Client: Which surface of the target does this minibinder cover?

Consultant: The target is acylphosphatase from the Terrabacteria group. The binder lies along an exposed helix and reaches the loops and strands beside it. Structures and binding effects here are all computed, with nothing measured.

Client: Here is the target: MAREGGEHVRLTAWVRGRVQGVGFRWWTRARALELGLVGWARNTDDGRVEVVAEGEREACVKLLELLRGCDTPGRVVGVVERWSEPRGSLGGFMER

And the starting binder: QLSPAERRARNARRVRRLLDRKGIPHTPEEVEAVLDIGDDLSDPMIDFIANVFAGGELPPLPDGRPVSERTRAAHRAAFQERVDAARRRAQ

Here is the predicted structure of the unmutated complex.
């Protein structure tokens, strides 16, 4: 039984709304670190924030719930998510 | 319509007023570090950032758990990096 089969996943989420310039990446990093996740939050040229998180599936699900919740900075109007195999080689959670 | 510089100056005044009201000592570089997080921060967001760098209370996680000291330390380290960058810009 590999530890990968034990719920280690990659979440990629694209967050749409008033989410740039409002501290959203900083806030996302904060929540991700408490959940034990590694990855990044990055402003994209089209005004979204890309969030990539790797770690336990349950923690990634909780992060996704936070991104969709009412406690974010700014105003989230939509989140599109994709789940994939972890890539590894990440050491922390970064703002990009 | 405010220019980017005028907006930043207004936001700096907002940050300083909030920090003063909370009784939090602050340097110009710390104010700059807050502004570097975003150019359209709400007052609640500024309050959250201030609690991070001054050791104040943070909102719990959605499941009711408190923010851990490890997370608080990581937040302070990330904030200090922005302070150091602001200091380098100011000479």
């Amino acid at each position: 039984m590999a530890r990968e089969g034990g719920e280690h996943v990659r979440l990629t989420a694209w967050v749409r709304g008033r989410v740039q310039g409002v501290g959203f990446r900083w806030w996302t990093r904060a929540r991700a670190l408490e959940l034990g996740l590694v990855g990044w939050a990055r402003n994209t040229d089209d005004g979204r924030v890309e969030v990539v998180a790797e770690g336990e599936r349950e923690a990634c699900v909780k992060l996704l719930e936070l991104l969709r919740g009412c406690d974010t900075p700014g105003r989230v109007v939509g989140v599109v998510e994709r789940w994939s195999e972890p890539r590894g080689s990440l050491g922390g959670f970064m703002e990009r | 319509q405010l220019s980017p510089a005028e907006r930043r100056a207004r936001n700096a005044r907002r940050v300083r007023r909030l920090l003063d009201r909370k009784g939090i000592p602050h340097t110009p570089e710390e104010v700059e570090a807050v502004l570097d997080i975003g150019d359209d921060l709400s007052d609640p967001m500024i309050d959250f950032i201030a609690n991070v760098f001054a050791g104040g209370e943070l909102p719990p996680l959605p499941d009711g758990r408190p923010v851990s000291e490890r997370t608080r330390a990581a937040h302070r380290a990330a904030f200090q990096e922005r302070v150091d960058a602001a200091r380098r810009r100011a000479q």

The first round substitutes D to N at position 39 of the binder. What does D39 touch?

Consultant: This loop residue hydrogen-bonds to the target's G21, backbone to backbone. Predicted affinity stays about level. N39 keeps the bond, which probably has little need of the side chain's charge.

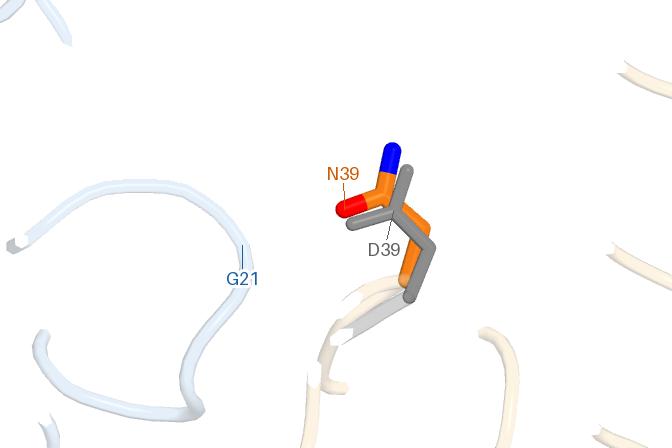
D to N at position 39 beside the target's G21, with the old side chain gray, the new one orange and target residues blue. Here and below, any dashes link polar atoms that lie close in one sampled model; a bond that most other predictions lack is treated as absent in the text.

Client: What about I to S at position 49?

Consultant: I49, in the binder's third helix, rests against the target's W26. The variant scores far below the working design, still the starting sequence. The model cannot place it reliably; a small polar serine presumably makes poor cover for tryptophan's ring.

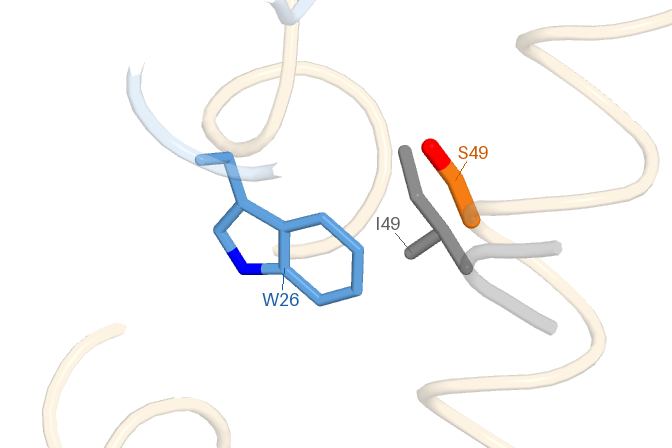
I to S at position 49, with the target's W26.

Client: And V to P at position 67?

Consultant: V67 sits in a binder loop and just grazes the target's E34. The ranking hardly moves. Proline makes no consistent contact, suggesting there was little to lose here.

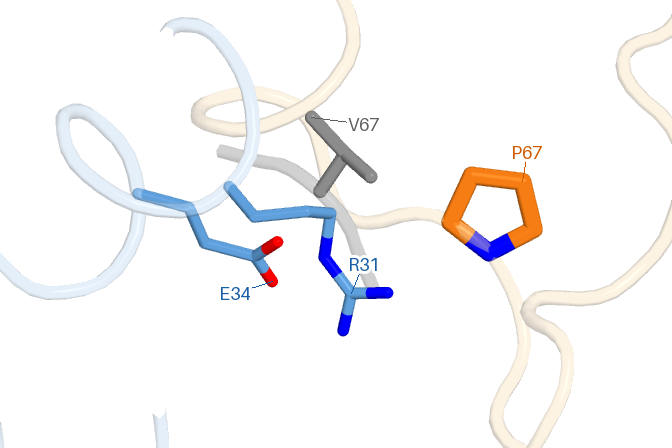
V to P at position 67, near the target's R31 and E34.

Client: How does T to H at position 71 fare?

Consultant: T71, in the binder's fourth helix, leans on the target's E34 and hydrogen-bonds to it. The two designs score about alike. Histidine loses the bond but touches the target's A30 as well as E34, perhaps an even trade.

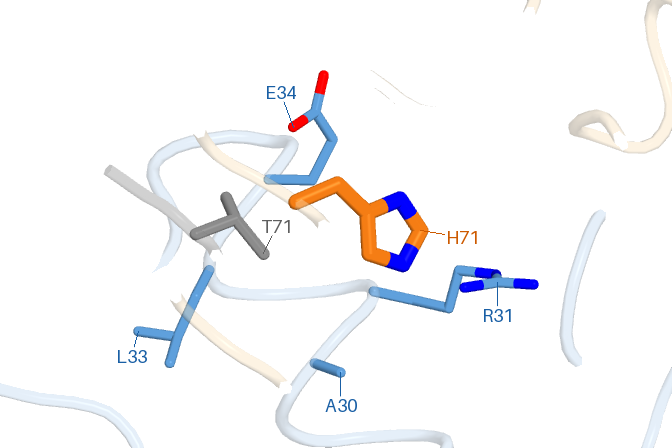
T to H at position 71, with the target's A30, L33 and E34.

Client: Next is F to A at position 48.

Consultant: F48, in the third helix, lies against the target's W26. Predicted affinity rises sharply, and this becomes the working design. Alanine still touches W26, which the binder's L58 now reaches too. The binder's P60 gains a backbone hydrogen bond to the target's R31, and its T71 meets the target's A30. Removing the bulky ring may let the binder settle more closely.

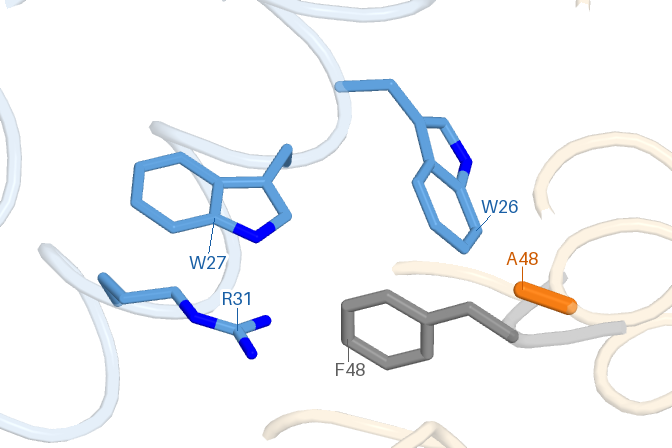
F to A at position 48, with the target's W26, W27 and R31.

Client: What follows from P to I at position 60?

Consultant: P60 is the loop residue with that backbone bond to the target's R31. The variant ranks higher, so the working design now carries both substitutions. Isoleucine only brushes the target's W26, and the binder's A48 and L58 lose touch with that ring. The binder's L61 moves from the target's E34 to A30, while its D63 forms a salt bridge with the target's R31, despite nearing the like-charged D71 there. Releasing proline's constraint probably lets the loop rearrange.

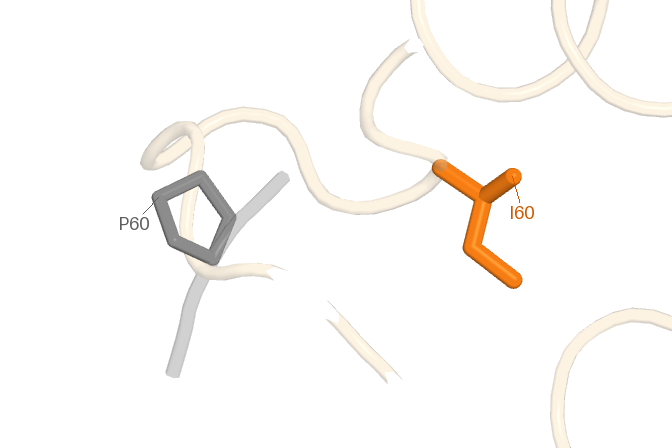
A close-up of P to I at position 60.

Client: What about S to H at position 68?

Consultant: S68, in the same loop, hydrogen-bonds to the target's E34 through both backbone and side chain. The substitution is predicted to weaken binding greatly. Histidine holds no lasting contact, and the binder loses contacts with the target's V22 and P73. The ring may be too large for serine's spot.

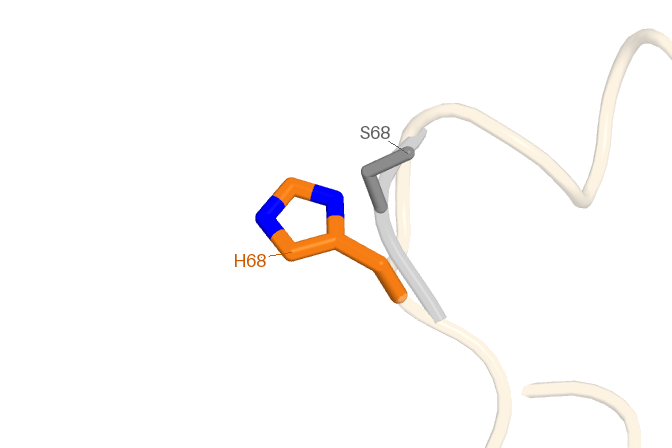
A close-up of S to H at position 68.

Client: And D to T at position 63?

Consultant: D63 pairs with the target's R31 and lies against the target's D71. Predicted affinity falls steeply. Threonine finds no regular partner, and the binder's L61 leaves the target's A30. The salt bridge apparently helps hold this loop, outweighing any repulsion between the aspartates.

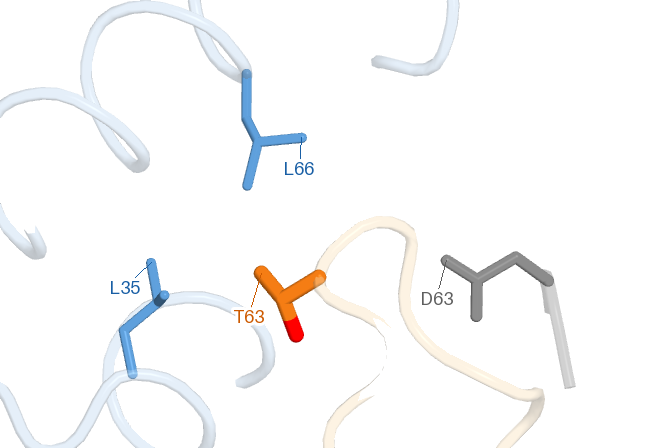
D to T at position 63, with the target's L35 and L66.

Client: How about A to D at position 78?

Consultant: A78, in the fourth helix, skims the target's R29. The variant ranks about the same and is not kept. Aspartate lands near the target's like-charged E95. The binder's I60 gains a backbone bond to the target's W26, while its R65 loses a salt bridge to the target's D71. These shifts may cancel.

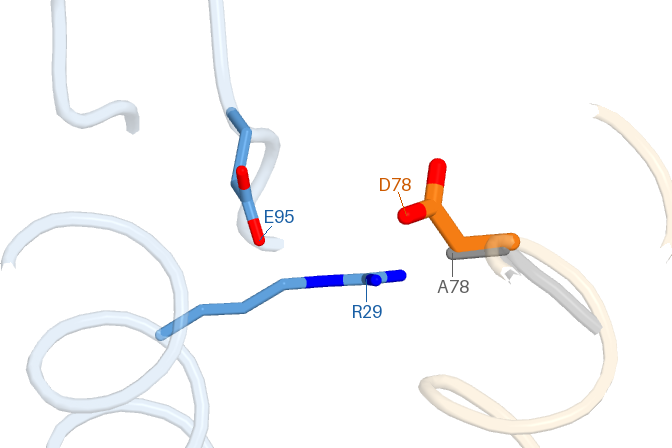
A to D at position 78, with the target's R29 and E95.

Client: Now S to R at position 68.

Consultant: The working design has serine there, bonded to the target's E34. By the model, the variant is far less likely to bind. No dependable placement emerges. Arginine could in principle pair with glutamate, but its length probably does not suit such a close approach.

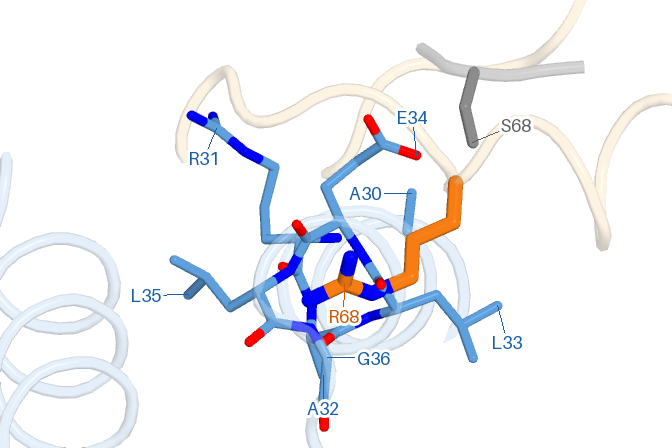
S to R at position 68, along the target's A30 to G36.

Client: What does R to M at position 82 do?

Consultant: R82, in the fourth helix, forms a salt bridge with E95 on a target strand. The variant ranks much lower. Methionine has no stable contact, and the distant bridge from the binder's D63 to the target's R31 disappears too. The charge pair may steady the whole arrangement.

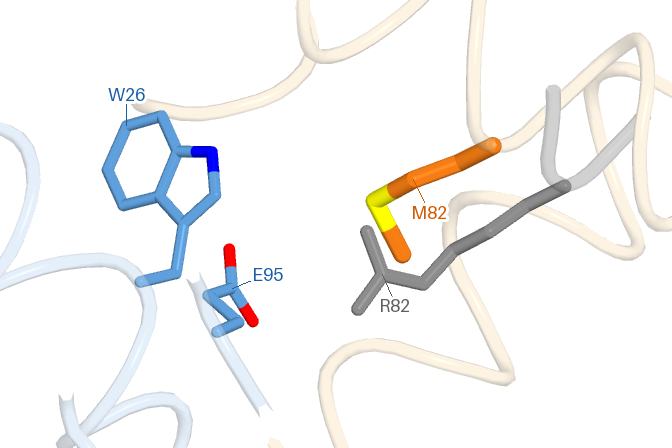
R to M at position 82, with the target's W26 and E95.

Client: And L to G at position 41?

Consultant: L41, in a binder loop, nestles against the target's V22. There is a large fall in predicted affinity. The model is unsure where the binder sits. Glycine removes a hydrophobic side chain and may loosen the neighbouring backbone that bonds to the target's G21.

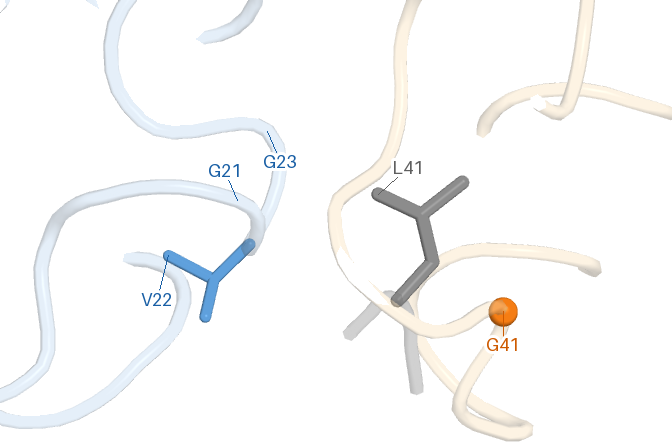
L to G at position 41, beside the target's G21, V22 and G23.

Client: What about S to V at position 68?

Consultant: This replaces the serine bonded to the target's E34. The result scores far below the working design, with no trustworthy arrangement of the complex. Valine is fairly small, but branched and without a hydroxyl, so modest size alone seems insufficient.

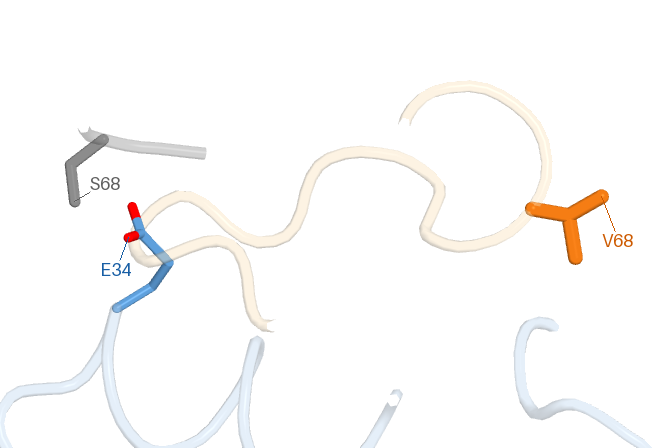
S to V at position 68, with the target's E34.

Client: How does H to W at position 75 compare?

Consultant: H75, in the fourth helix, touches the target's W26, R29 and A30, and hydrogen-bonds to the backbone of W26. The model expects much weaker binding. Tryptophan still meets W26 and A30 but loses the bond and the R29 contact, while the binder's L61 and V67 come off the target. The larger ring likely fits poorly.

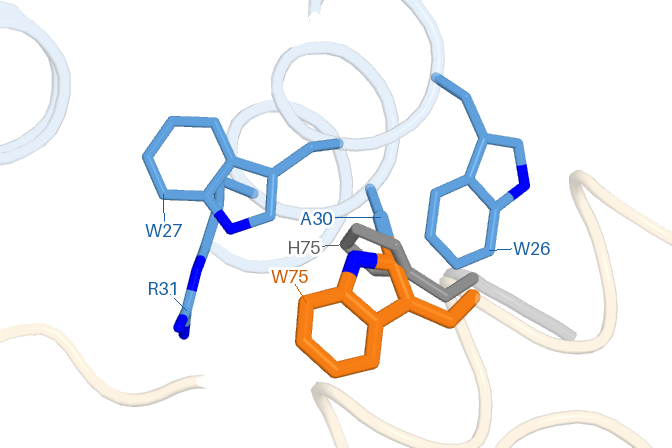
H to W at position 75, with the target's W26, W27, A30 and R31.

Client: And S to N at position 68?

Consultant: Here too, the original serine bonds to the target's E34. Predicted affinity falls a long way. Asparagine can donate hydrogen bonds, yet keeps no contact, and the binder's D63 loses the target's R31. All the replacements together suggest a need for serine's compact shape and hydroxyl.

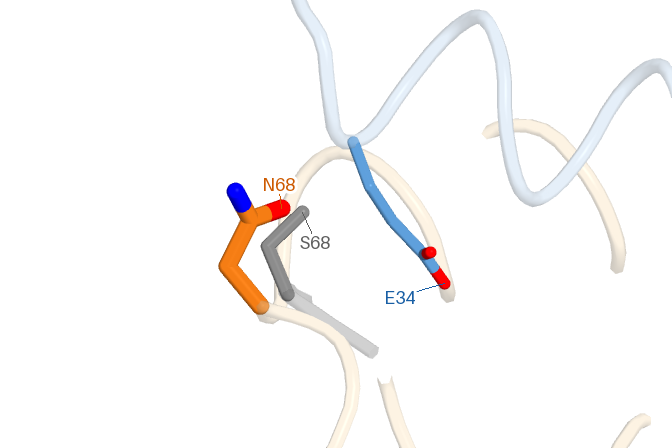
S to N at position 68, with the target's E34.

Client: What happens with R to V at position 82?

Consultant: R82 supplies the salt bridge to the target's E95. Valine ranks far lower, and its complex is left uncertain. Like methionine, it is uncharged, which points to the charge pair as the missing piece.

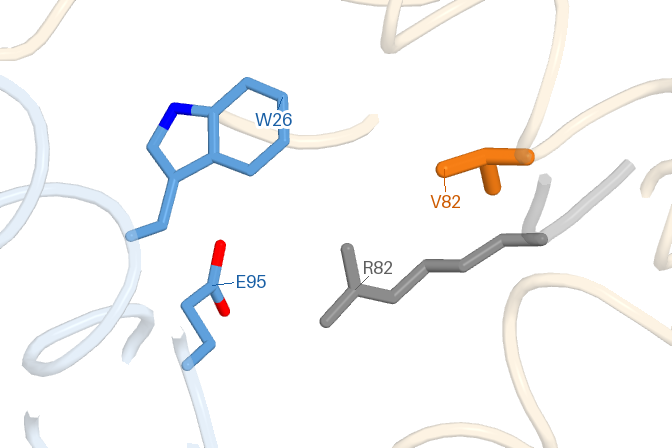
R to V at position 82, with the target's W26 and E95.

Client: What about H to F at position 75?

Consultant: H75 lies on the target's helix, bonded to the backbone of W26. The substitution is predicted to weaken binding severely, and the binder's position is unresolved. Phenylalanine is nearer histidine's size but cannot make that bond. With tryptophan also losing it, a well-placed polar ring seems to matter.

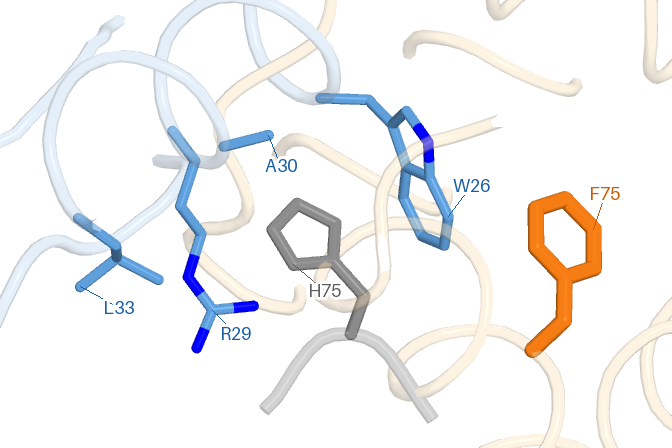
H to F at position 75, with the target's W26, R29, A30 and L33.

Client: And L to A at position 61?

Consultant: L61 reaches from its loop to the target's W27 and A30. The variant scores far below the working design. Alanine touches the target's E34 instead, and the binder's D63 loses its bridge to the target's R31. Leucine's bulk probably anchors the loop.

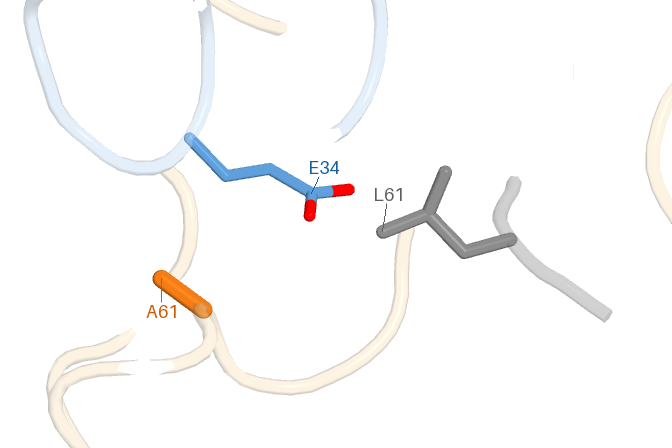
L to A at position 61, with the target's E34.

Client: Which design comes out best overall?

Consultant: The one combining F to A at position 48 with P to I at position 60. It ranks far higher than the start, with a confidently modelled interface: QLSPAERRARNARRVRRLLDRKGIPHTPEEVEAVLDIGDDLSDPMIDAIANVFAGGELPILPDGRPVSERTRAAHRAAFQERVDAARRRAQ

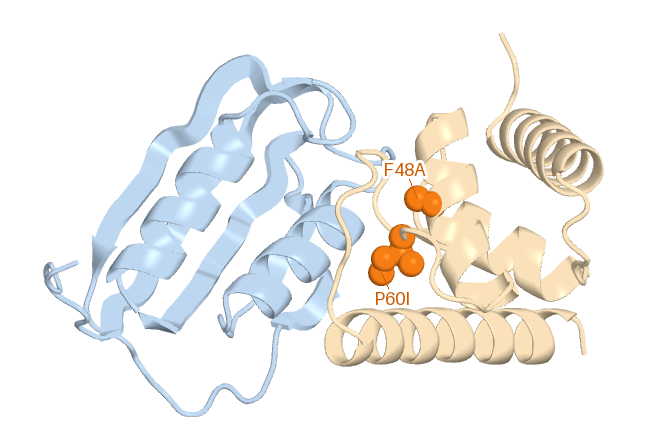
The final complex, with the target pale blue, the binder pale orange and the substituted side chains as orange spheres.

Client: So what does this target want from a binder?

Consultant: The predictions favor hydrophobic cover for the target's V22, W26, W27 and A30, supplied by binder residues including L41, I49 and L61. Polar partners matter as well: the binder's S68 for the target's E34, H75 for the backbone of W26, D63 for R31, and R82 for E95.

They also favor a small residue at binder position 48 and isoleucine over proline at 60. Positions 39, 67, 71 and 78 tolerate the one substitution tried at each. Avoid shrinking the hydrophobic anchors, neutralizing either of those salt bridges, or putting larger side chains in place of S68 or H75.